# Side-chain swaps in a nanobody directed at a polyhydroxyalkanoic acid synthase

The starting design was a 116-residue nanobody (VHH), modelled against a largely hydrophobic patch of loops and helices on polyhydroxyalkanoic acid synthase from *Methylosinus*. All structures and effects on binding were computed by a predictive model, not measured.

Target sequence, possibly a single domain of the protein: MQKSIVVTVSHDLGVETARARVAAGLDQLRRDYVDKLAHSEVAWTENAADLKVGAFGHNMQARIDVLADSLRIEVWMPWILAALTGRIQSALADRAGQALRIDHRPKG

Starting nanobody: EVQLVESGGGLVQPGRSLTLSCAASGFTIIGLYLGWYRQAPGKQRELVAAIVGSNIDYADSVKGRFTISRDNAKNSIYLQMNSLRPEDTALYYCAAFDFDRLAGYWGQGTQVTVSS

Modelled complex:
């Protein structure tokens, strides 16, 4: 049984710049966590990436859609992690903002 | 410094019980994914039990025999292992994962050997 979550991060970089930064960020994350991942796969189709990740005895899938003015991240994760939905959403938004090199904080 | 230290392993006869403990220091376990894993010689590490908030999951092979728990005040995680079988022989690790920081922590492991 899996749960999905969606995170959207706004940007004004255009699709080409945003895609390049997302690709570089994914490469860096995979290098940073190579010792902790049982496997990781990234497959690009135009401006979308499909991810399969195995870690801590769990398998997760994600899709990143790079759009002209936003980045949409959908993650399918094991039900046991449902208690952490908000934390995972925040972590994904922070990581996406870091990869895009933008301030993604909501206006107050 | 961040540490997870397992204890309580040993050599026991089939059908007996053991309690494993895991003490965390340098971080709080509150709000984290907490799990017990095991690795037998020549096999891959496998999930035994995990606890996140009020959600608990067990490997099919240990359901009804093993119980994971935590004590937030002692910053510790436990695995009660009942009705032990030779197939439970493995090095047992505790793990904690902080999804806010994308940081995972592992202990060094404690050996459990179930033999006549």

Residues were numbered sequentially along each chain, without an antibody scheme. The binder's CDR3 residue Phe97 and its framework residues Tyr37 and Trp106 gathered around target Phe56. From CDR1, Tyr33 hydrogen-bonded to target His58 and touched Leu81. In CDR2, Val52 met target Ile80 and Leu84, while Asn55 lay against Trp79 and Ile80. Further along CDR3, Phe99 reached target Leu84 and Ile88, Asp100 formed a salt bridge with Arg87, and Leu102 rested against the target's own Tyr33 and Arg95.

Each mutant was built from, and compared with, the best design so far, called the parent.

## 1. I30S

Binder Ile30, in CDR1, had no lasting contact with the target. With serine in its place, predicted affinity was essentially unchanged. Ser30 made no lasting contact either, which probably explained why losing a large hydrophobic side chain mattered so little.

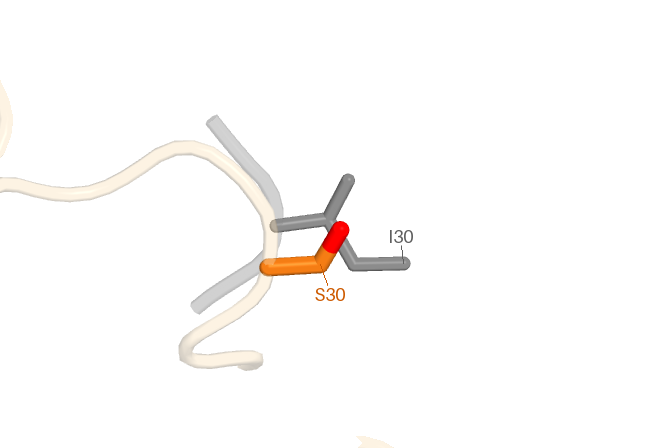
The I30S swap, with the old side chain gray and the new one orange; target residues, blue in other close-ups, are too distant to appear. Each close-up shows one of several predicted models, with close polar atoms joined by dashes; only those that persist from model to model count as bonds in the text.

## 2. F97I

Isoleucine replaced binder Phe97, the CDR3 ring that leaned on target Phe56. The mutant was predicted to bind better and became the parent. Ile97 still met Phe56, although binder Phe99 lost touch with target Ile88. A smaller aliphatic side chain may have fitted more easily into a site already crowded with aromatic rings.

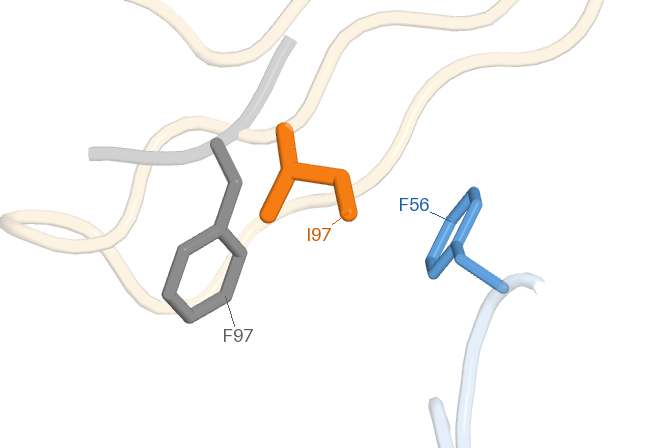
The F97I swap beside target Phe56.

## 3. N55R

In CDR2, binder Asn55 touched target Ile80 and hydrogen-bonded to its backbone. An arginine here ranked level with the parent, which was retained. Arg55 bonded to the backbone of target Trp79 instead and lay against Trp79 and Ile80, while binder Val52 reached target Ala83. One backbone hydrogen bond seemed to have been traded for another of similar worth.

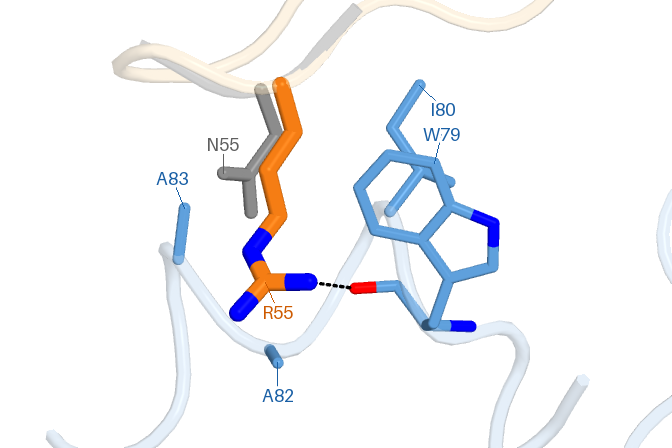
The N55R swap with target Trp79, Ile80, Ala82 and Ala83.

## 4. V52L+S54D+I97F

This mutant changed binder Val52, which touched target Ile80 and Leu84, its CDR2 neighbor Ser54, which had no steady partner, and Ile97, beside target Phe56. Predicted affinity fell.

Leu52 added target Leu81 to its contacts, Asp54 stayed free and Phe97 met Phe56. Binder Tyr33, Tyr37 and Phe99 gained contacts, but Trp106 left Phe56, and hydrogen bonds were lost between the binder's Gly31 backbone and target Arg87, and between Asn55 and target Ile80. Restoring phenylalanine plausibly undid the earlier gain, though this mutant could not separate the swaps.

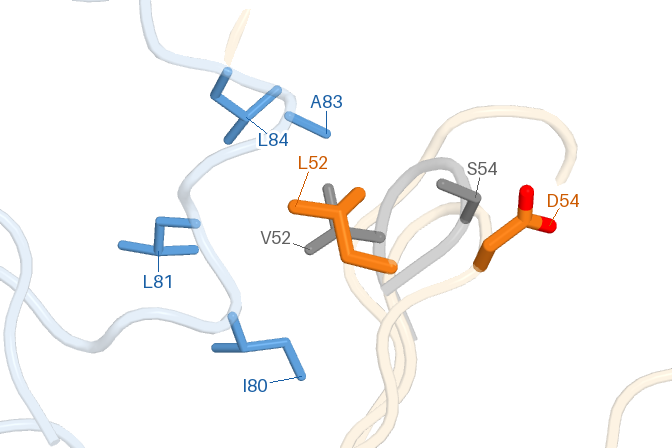
The V52L and S54D swaps near target Ile80, Leu81, Ala83 and Leu84.

## 5. T28S

Binder Thr28, a CDR1 residue with no persistent target contact, was shortened to serine. The mutant was predicted to bind about as well as the parent. Ser28 likewise stayed out of the interface, so the missing methyl group presumably had little to contribute.

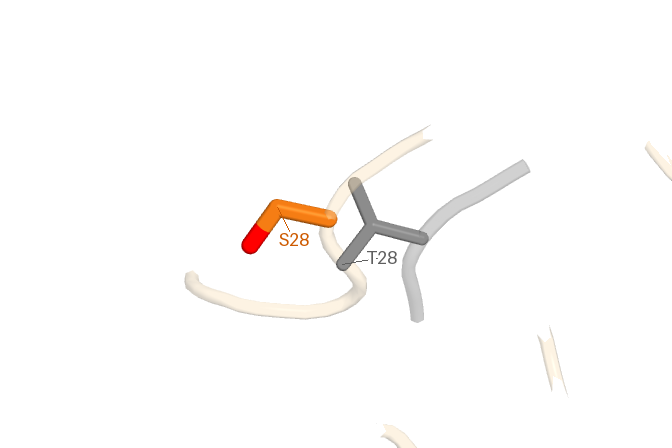
The T28S swap, with no target residue near enough to be drawn.

## 6. I97L

Binder Ile97, resting against target Phe56, was exchanged for its isomer leucine. Predicted affinity held steady, and isoleucine stayed in the parent. Leu97 kept the same contact, suggesting that aliphatic bulk mattered more here than where the side chain branched.

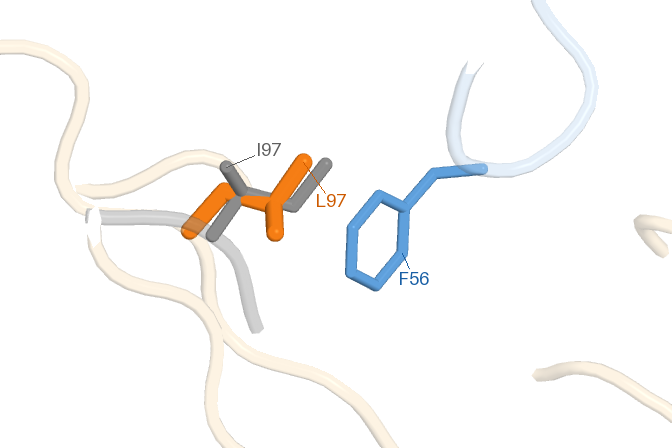
The I97L swap next to target Phe56.

## 7. A50S

Serine added a hydroxyl to binder Ala50, a CDR2 residue that only grazed target Ile80. The ranking scarcely moved. Ser50 brushed both His58 and Ile80 of the target; there appeared to be room for the hydroxyl, but no useful hydrogen bond for it to make.

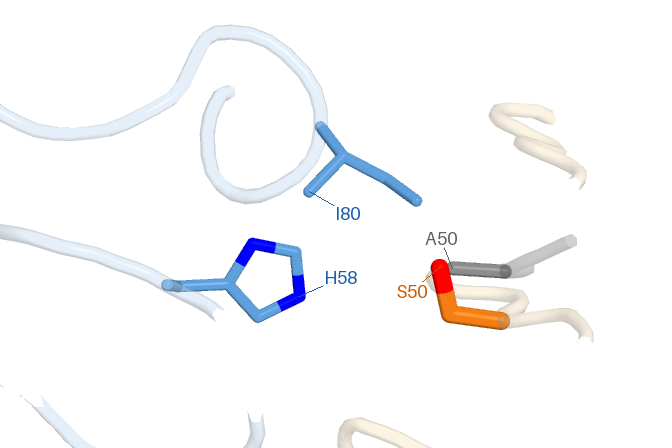
The A50S swap with target His58 and Ile80.

## 8. L102V

In CDR3, binder Leu102 lay against target Tyr33. Shortening it to valine was predicted neither to stabilize nor to destabilize the complex. Val102 still reached that tyrosine, and binder Phe99 picked up target Phe56, so a smaller hydrophobic residue seemed adequate.

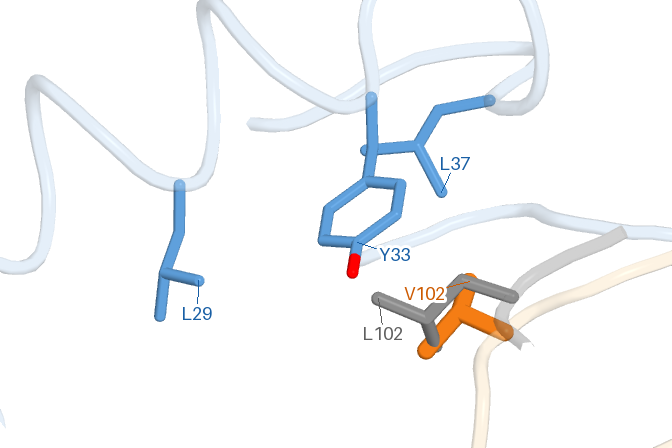
The L102V swap among target Leu29, Tyr33 and Leu37.

## 9. V52E+I97L+F99R

Binder Val52 had touched target Ile80 and Leu84, Ile97 had touched Phe56, and Phe99 had covered Leu81 and Leu84. With all three swapped, predicted affinity was far lower. The nanobody could not be placed reliably, leaving its new contacts unknown. Since I97L alone had been neutral, suspicion fell on the charged residues at 52 and 99, which would be costly to bury against hydrophobic side chains.

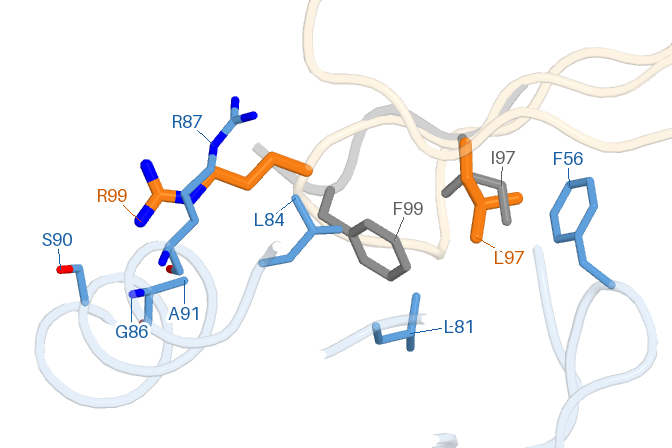
The F99R and I97L swaps laid onto the parent's pose, near target Phe56, Leu81, Leu84 and Arg87.

## 10. Y33Q+V52W+D57F

These swaps replaced binder Tyr33, which hydrogen-bonded to target His58 and lay against it and Leu81; Val52, beside target Ile80 and Leu84; and the CDR2 residue Asp57, also beside Ile80. The mutant ranked far worse, and no trustworthy binding arrangement emerged. Loss of the tyrosine ring or crowding by tryptophan were both plausible causes, but no swap could be singled out.

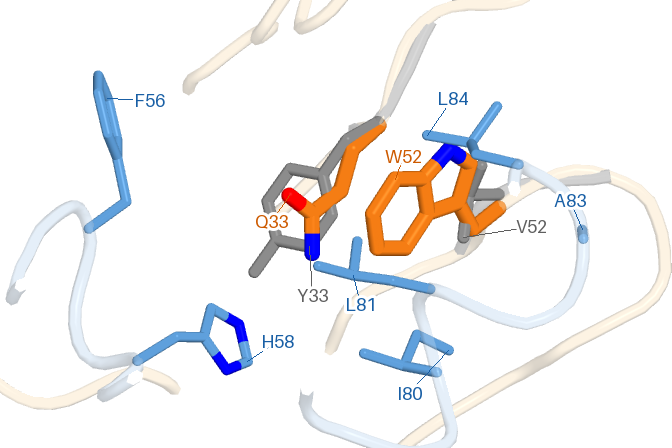
The V52W and Y33Q swaps superimposed on the parent's pose, with target Phe56, His58, Ile80, Leu81 and Leu84.

## 11. Y33H+D57Y+I97M

Here histidine replaced binder Tyr33, the partner of target His58 and Leu81, tyrosine replaced Asp57 at target Ile80, and methionine replaced Ile97 at target Phe56. The combination was predicted to bind much worse. Its position on the target was too uncertain for contacts to be read. Like the preceding mutant, it altered both 33 and 57, hinting that one of them mattered, although methionine could also have contributed.

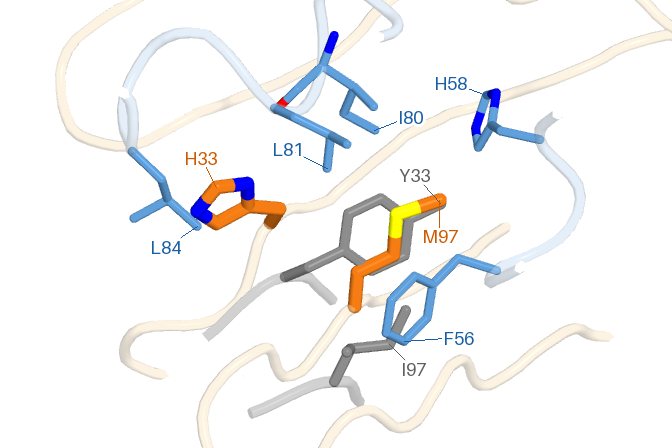
The Y33H and I97M swaps with target Phe56, His58, Ile80, Leu81 and Leu84.

## 12. F99H

Binder Phe99, lying over target Leu81 and Leu84, was changed to histidine. Predicted affinity was lower. His99 left both leucines and settled against target Arg87. The smaller, more polar ring was probably a poorer cover for this hydrophobic surface.

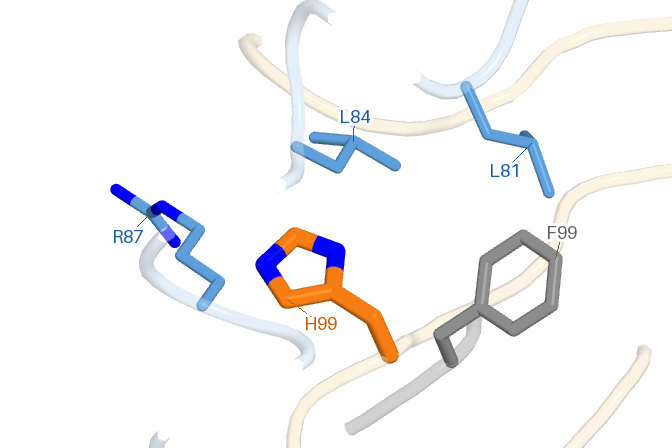
The F99H swap near target Leu81, Leu84 and Arg87.

## 13. V52L

Binder Val52, in contact with target Ile80 and Leu84, was lengthened to leucine, this time alone. Predicted affinity rose, and the parent now carried V52L+F97I.

Leu52 kept both contacts and extended to target Leu81, while binder Leu102 gained target Leu37. Fuller hydrophobic packing apparently outweighed the loss of the hydrogen bonds from binder Gly31 to target Arg87 and from binder Asn55 to target Ile80. The decline in mutant 4 therefore probably arose from its other swaps, or from the combination.

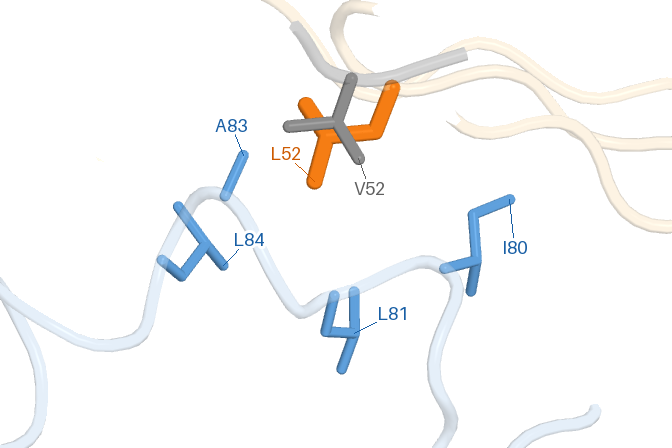
The V52L swap with target Ile80, Leu81, Ala83 and Leu84.

## 14. Y33T

In the new parent, binder Tyr33 pressed against target His58 and hydrogen-bonded to it. Threonine at this position was predicted to destabilize the complex severely, and the model found no dependable placement. Although threonine has a hydroxyl, it probably lacked the reach and broad ring needed to engage His58. Losing this tyrosine may thus have been enough to account for mutants 10 and 11 as well.

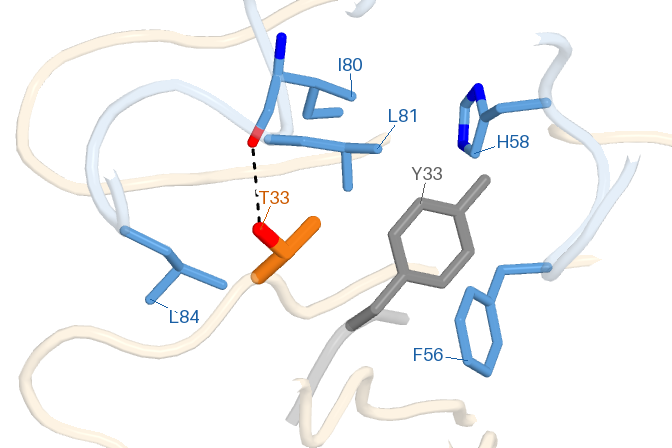
The Y33T swap with target Phe56, His58, Ile80, Leu81 and Leu84.

## 15. I97T

Binder Ile97, by now touching both Leu37 and Phe56 of the target, was swapped for threonine. Predicted affinity fell sharply, and the binding geometry was left unresolved. Threonine branches as isoleucine does, but is shorter and polar. Given that leucine had been tolerated, the site seemed to need a nonpolar side chain of about leucine's size.

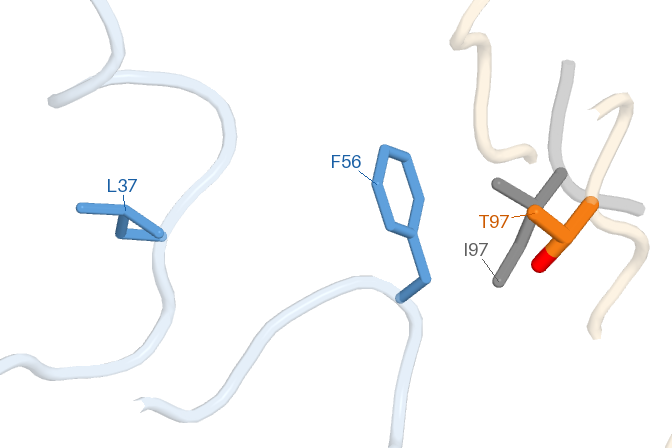
The I97T swap beside target Leu37 and Phe56.

## 16. I51F

Phenylalanine replaced binder Ile51, a CDR2 residue in only glancing contact with target Ile80. The mutant ranked far below the parent and could not be positioned with confidence. So marginal a contact did not explain the result. This residue usually points into a nanobody's core, where a bulky ring might have distorted CDR2.

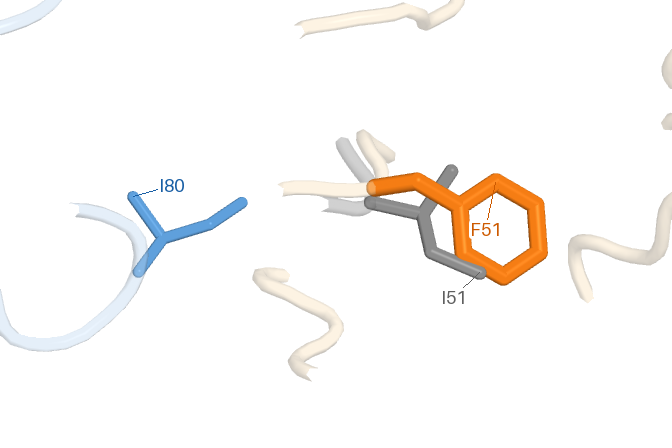
The I51F swap laid onto the parent's pose, with target Ile80.

## 17. L52M+N55T+I56T

Three residues of the binder's CDR2 changed together: Leu52, which touched target Ile80, Leu81 and Leu84; Asn55, which touched Ile80; and Ile56, which had no regular partner. Predicted affinity was higher, and all three swaps passed into the parent.

Met52 and Thr55 kept their predecessors' contacts, and Thr56 skimmed target Ile80. Binder Tyr33 and Ala50 also closed in on that isoleucine. The loop may have wrapped it more snugly, though the gain could not be assigned to any one swap.

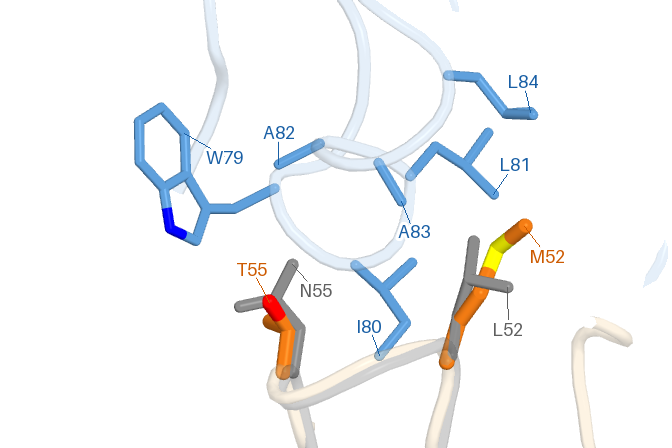
The L52M and N55T swaps along target residues Trp79 to Leu84.

## 18. G104A

Alanine added a methyl group to binder Gly104, a CDR3 residue just within reach of target Leu37 and Phe56. The mutant was predicted to bind far worse. Ala104 met Phe56, but binder Met52 lost target Ile80 and Leu81, and Ala50 also lost Ile80. The methyl may have acted as a wedge that tilted CDR2 away, or CDR3 may have needed glycine's backbone freedom.

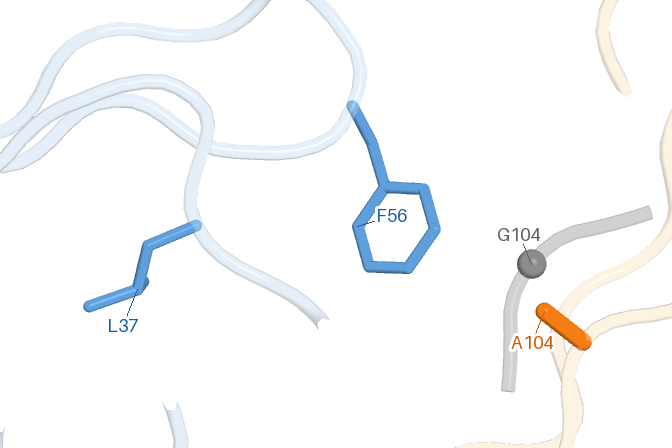
The G104A swap near target Leu37 and Phe56.

## What the predictions favored

The best design was mutant 17, which differed from the start by L52M+N55T+I56T+F97I. It ranked far better than the starting nanobody, although its interface was predicted with only moderate confidence.

Final sequence: EVQLVESGGGLVQPGRSLTLSCAASGFTIIGLYLGWYRQAPGKQRELVAAIMGSTTDYADSVKGRFTISRDNAKNSIYLQMNSLRPEDTALYYCAAIDFDRLAGYWGQGTQVTVSS

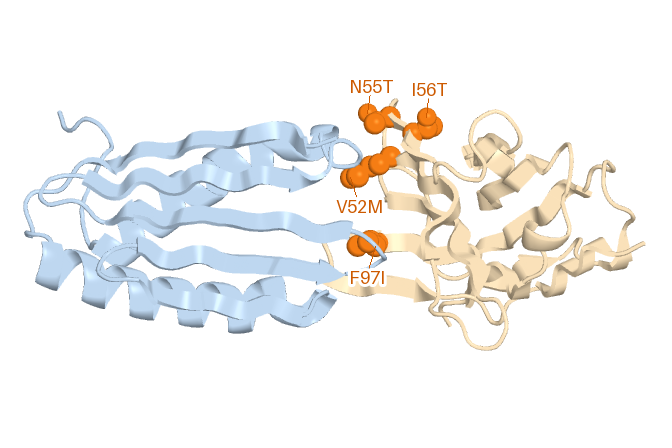
The final complex, with the target pale blue, the binder pale orange and side chains that differ from the start as orange spheres.

The predictions favored close nonpolar cover of two target regions. Target Phe56 was held by binder Tyr37, Ala95, Trp106 and a medium-sized aliphatic residue at 97, either isoleucine or leucine. Target Ile80, Leu81 and Leu84 were best served by a hydrophobic ring at binder position 99 and a side chain longer than valine at 52: leucine or, better still, methionine accompanied by Thr55 and Thr56. Between these regions, target His58 called for tyrosine at binder position 33. Binder position 102 accepted leucine or valine, and the salt bridge from Asp100 to target Arg87 persisted, though its worth was never tested.

The predictions argued against polar replacements at binder positions 97 and 99, removal of Tyr33, and added bulk at Ile51 or Gly104. Glutamate and tryptophan at 52 and aromatic residues at 57 were suspect, but appeared only in combinations. Swaps at 28 and 30, away from the target, made no appreciable difference. Overall, the favored binder kept Tyr33 and Gly104 and matched the size of its nonpolar side chains to the target's hydrophobic surface.